The target was the L-lactate utilization operon repressor from Eubacteriales, possibly a single domain of it.

Target sequence: MKFKAINTLSIKELFISQIEEMILSGELKPGDKLPTERELADEMNISKTIVHDGIRELARIGFLDVISRKGIYVADYTFTGNLETLLAVIRYRGDTLDPKMITSLLDVRIYLECPALEILCASRTEDDIARLEILQGDMKKALDTDIESFANTLFLYRRAIVSLSGNCISPMIMNAFFTASITAWTDYCEFIGRERTYQSLLQTTEYIRNRDATAAIHLFKEQIDQYRSHFEHPHVTDDPVAKTKGRNN

Starting minibinder, 65 residues in three helices: MSSEEEEELIRRMLRRLLRRRKRRIRRRFGGRLSEEQIVRRLERFLRLNLGEAYVELFREIKDTL

The site on the target comprised a hydrophobic patch (Leu9, Ile11, Leu14, Phe15, Ile46), the acidic Glu21 and Glu27, and a helix end and loop spanning Arg91 to Pro99. Every structure here was predicted, and every verdict on binding was computed from those models rather than measured.

## Variant 1: L18Y

The starting design was the first template, the running best against which a variant was judged. L18Y replaced a helix 1 leucine with no steady target contact, and scored below the template. The tyrosine found no partner either, while binder Leu17 lost target Ser17 and Glu21, suggesting an indirect disturbance.

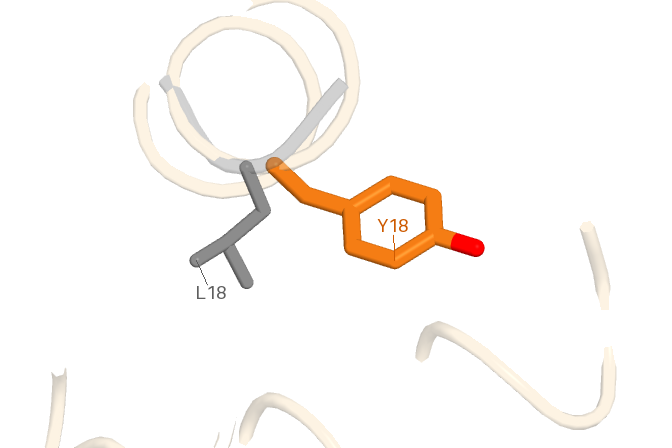
L18Y, with no target residue near enough to draw; close-ups show old side chains in gray, new ones in orange and target residues in blue. Throughout, dashed lines are the polar contacts of just the one model drawn; the discussion ignores those that don't recur across predictions.

## Variant 2: M13R/L17R/N49F

Binder Met13 had rested on target Ile11, Leu14, Phe15 and Ile46, Leu17 on target Ser17 and Glu21, and Asn49, in helix 2, on target Arg91. Computed binding went down sharply. The binder could not be placed reliably. A charge in the hydrophobic patch was a plausible cause, though no mutation was isolated.

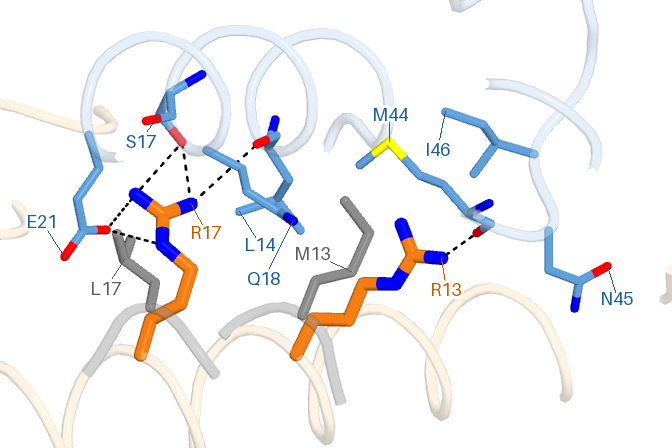
M13R and L17R, with target Leu14, Ser17, Glu21 and Ile46.

## Variant 3: E4F/E7K/M13W

Binder Glu4 and Glu7, early in helix 1, had no lasting contacts, whereas Met13 occupied the hydrophobic patch. The combination was predicted to be deleterious. Trp13 kept methionine's partners and added target Met44, but binder Leu9 lost target Ile46. The bulky ring may have crowded the patch, although the other mutations could have contributed.

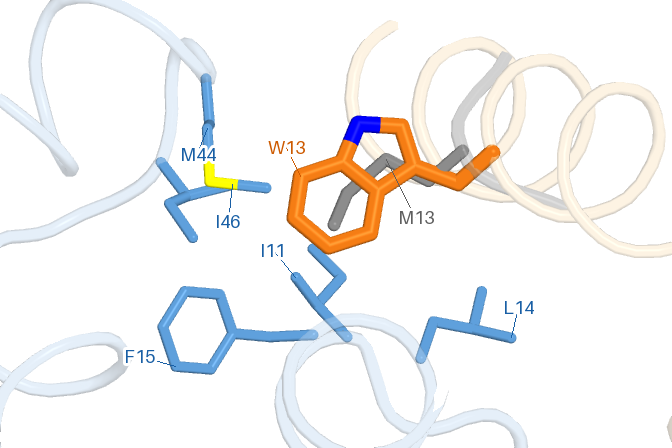
M13W, with target Ile11, Leu14, Phe15, Met44 and Ile46.

## Variant 4: F29A

Binder Phe29, at the end of helix 1, had leaned on target Leu97. Truncating it was predicted to be neutral. Alanine made no steady contact, so the ring's packing seemed dispensable in this template.

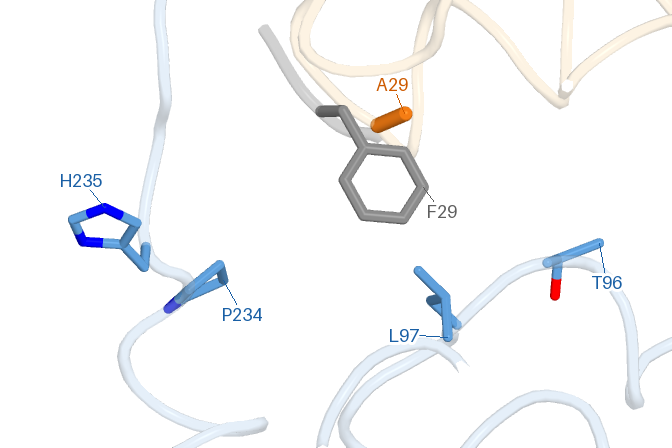
F29A, with target Thr96, Leu97, Pro234 and His235.

## Variant 5: I10L/L48R/T64D

Binder Ile10 had touched target Leu9, Ile11 and Leu14, and Leu48, in helix 2, target Thr179; Thr64, in the tail, had no partner. The variant scored about level with the template, which was retained. Leu10 traded target Leu14 for Ser10, Arg48 added a hydrogen bond to target Thr183, and Asp64 stayed free. The changes were either individually mild or offset one another.

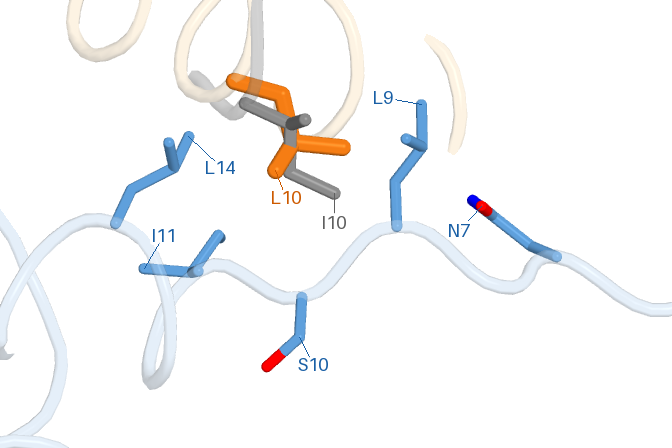
I10L, with target Leu9, Ser10, Ile11 and Leu14.

## Variant 6: L14A

The binder's Leu14, in helix 1, had packed against the target's Leu14. Computed binding was essentially unchanged. Alanine only grazed that residue, but binder Ile10, Met13 and Tyr54 still covered it, perhaps making the leucine redundant.

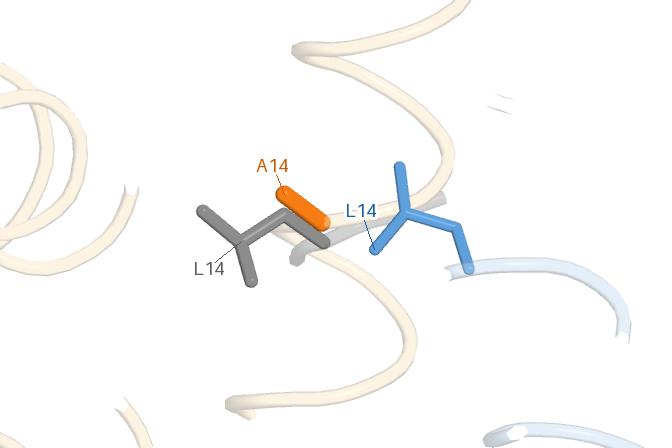
Binder L14A, with target Leu14.

## Variant 7: L17Y

Binder Leu17, midway along helix 1, had lain against target Ser17 and Glu21. Tyrosine was predicted to be neutral and was not kept. It held both contacts and reached target Gln18, while contacts with target Tyr92 passed from binder Arg21 and Phe45 to Arg24. Gains and losses may have cancelled.

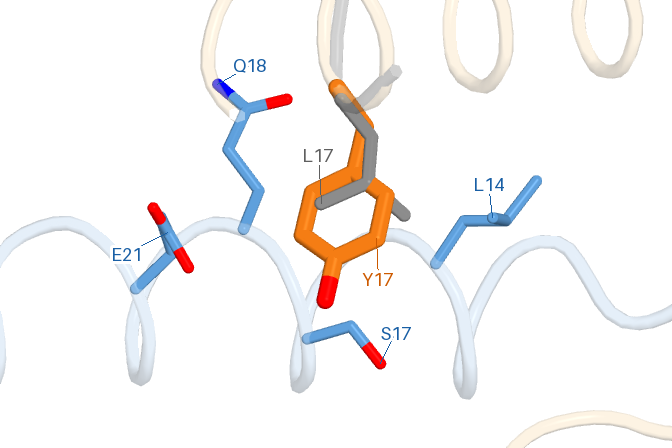
L17Y, with target Leu14, Ser17, Gln18 and Glu21.

## Variant 8: E7N/M13Q/L50I

Binder Glu7 had no steady partner, Met13 sat in the hydrophobic patch, and Leu50, in helix 2, skimmed target Glu13, Leu14 and Ser17. Together the mutations were expected to reduce affinity. No trustworthy binding geometry emerged. Glutamine is near methionine in size but polar, so lost hydrophobic packing was a reasonable, unproven explanation.

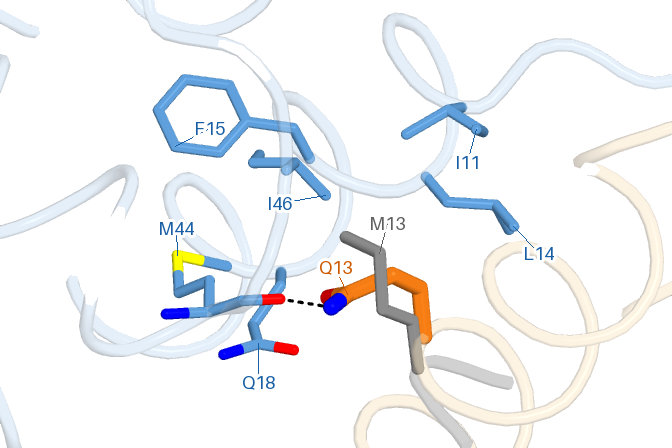
M13Q, with target Ile11, Leu14, Phe15 and Ile46.

## Variant 9: L9T

Binder Leu9, in helix 1, had contacted target Ile11 and Ile46. The mutation was computed to be favorable, and this variant became the template. Thr9 kept only Ile11, but binder Arg12 gained a hydrogen bond to the backbone of target Asn45. A smaller side chain at the patch's rim may have allowed that approach.

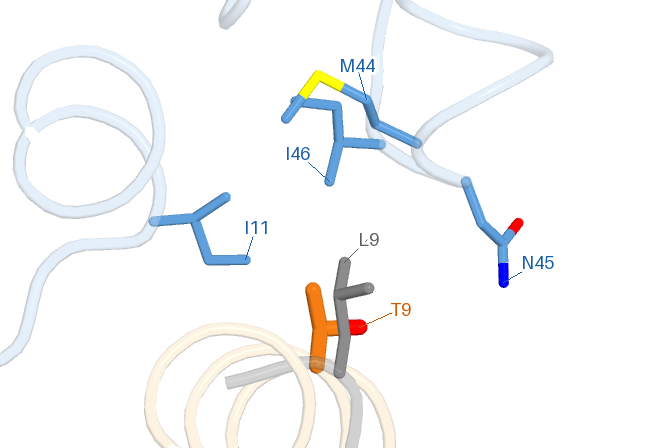
L9T, with target Ile11, Met44, Asn45 and Ile46.

## Variant 10: F45Y

Binder Phe45, in helix 2, had packed against target Tyr92 and Asp95. Adding a hydroxyl left computed binding about the same, and the template stood. Tyr45 kept only Asp95, while binder Arg24 gained hydrogen bonds to target Tyr92 and Thr96, possibly compensating.

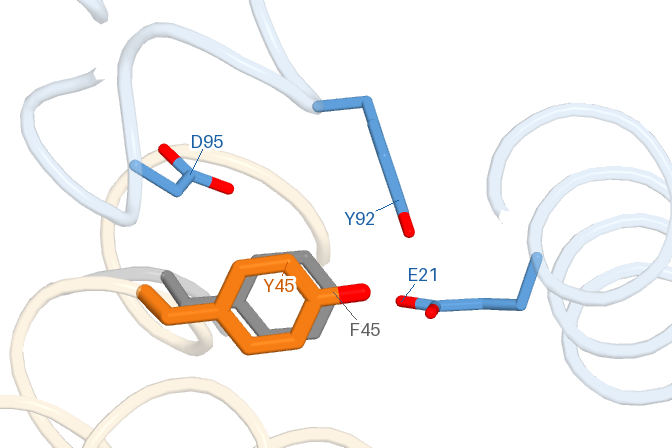
F45Y, with target Glu21, Tyr92 and Asp95.

## Variant 11: R21K/R24Y/L48I

Binder Arg21 had formed salt bridges with target Glu21 and Asp95 and a hydrogen bond to the Tyr92 backbone. Binder Arg24 had also paired with Glu21 and touched Ser25, while Leu48 met target Thr179. The variant scored above the template and replaced it.

Lys21 kept the Glu21 bridge and hydrogen-bonded to target Thr96, though it lay near the target's like-charged Arg93. Tyr24 packed against Arg93 and hydrogen-bonded to target Asp98 and the Thr96 backbone. Ile48 met target Arg91, and binder Ile25 and Phe29 settled on Thr96. Closer engagement of this loop probably helped, but no single mutation could be credited.

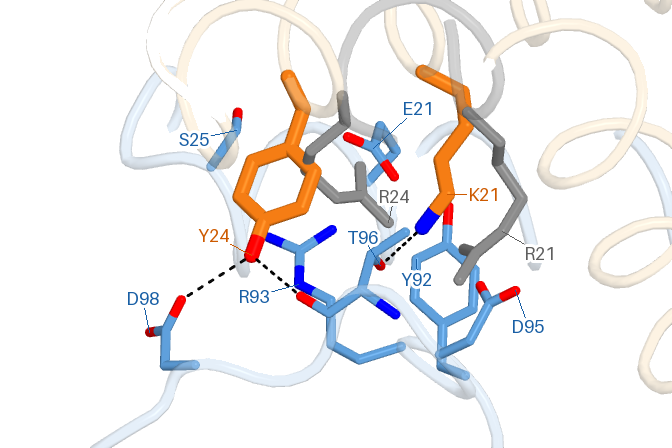
R24Y and R21K, with target Glu21, Arg93, Thr96 and Asp98.

## Variant 12: E7I

Binder Glu7 had made no persistent contact. Isoleucine was predicted to be neutral and was not carried forward. It made none either, consistent with a position outside the interface.

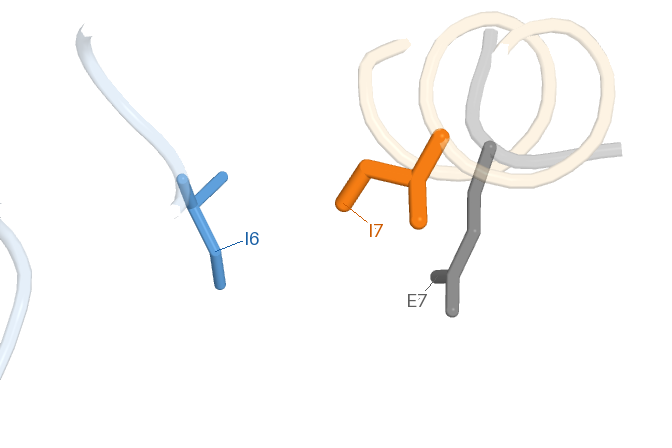
E7I, with target Ile6.

## Variant 13: L17F

In this template, binder Leu17 touched only target Ser17. Phenylalanine was computed to be strongly unfavorable. The ring added target Gln18 and Glu21, but binder Tyr24 lost its packing with target Arg93 and its bond to the Thr96 backbone. Extra bulk may have disturbed the hold on the loop. Tyrosine had been tolerated before Tyr24 was present, so the difference could lie in the template or in the hydroxyl.

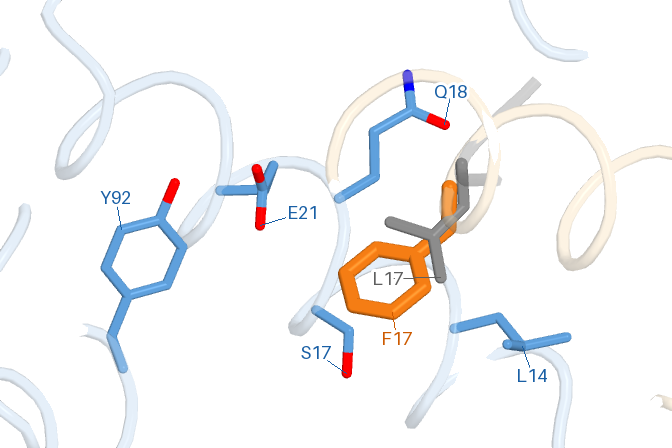
L17F, with target Ser17, Gln18, Glu21 and Tyr92.

## Variant 14: R16E

Binder Arg16, in helix 1, had only brushed target Gln18. The charge reversal was expected to enhance affinity and joined the template. Glu16 was equally peripheral, and although binder Tyr24 gained packing with target Thr96, the contacts offered no clear explanation. Reduced repulsion within the arginine-rich helix was one possibility.

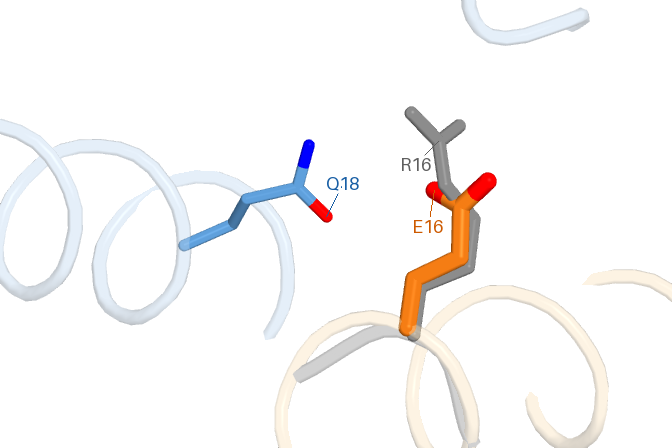
R16E, with target Gln18.

## Variant 15: R20V

Binder Arg20, in helix 1, had lain across target Met22 and formed a salt bridge with Glu27. With valine, computed binding went down. Val20 touched target Glu21 instead, probably lacking the reach and charge needed for the former partners.

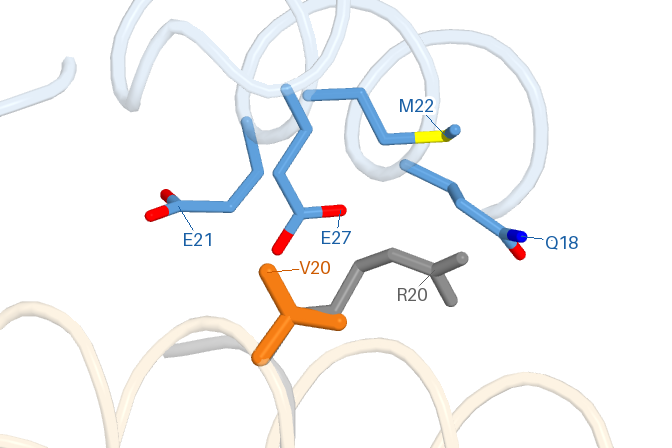
R20V, with target Gln18, Glu21, Met22 and Glu27.

## Final design

The best design was variant 14, carrying L9T/R16E/R21K/R24Y/L48I. Its predicted binding was far above that of the start, and its interface was modelled with confidence.

Final sequence: MSSEEEEETIRRMLRELLRRKKRYIRRRFGGRLSEEQIVRRLERFLRINLGEAYVELFREIKDTL

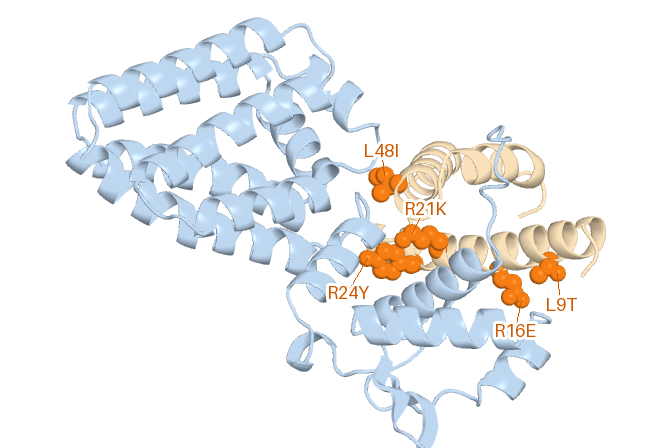
The final complex, with the target in pale blue, the binder in pale orange and side chains that differ from the start as orange spheres.

## What the predictions favored

Helix 1 carried much of the interface. The predictions favored nonpolar cover for the target's hydrophobic patch, supplied by binder Ile10 and Met13 with Tyr54 from helix 3, and the smaller threonine at binder position 9. Further along, they favored a long cation at binder position 20 for target Glu27, and glutamate over arginine at the peripheral position 16. Binder Lys21, Tyr24 and Ile48 were favored as a set, engaging target Glu21 and the stretch from Arg91 into the loop.

Binder positions 7, 14, 29 and 45 each tolerated the single mutation tried. The changes to avoid, by these predictions, were valine at 20, tyrosine at 18, phenylalanine at 17 alongside Tyr24, and probably charged, polar or bulky replacements for Met13, though those were only tested in combination.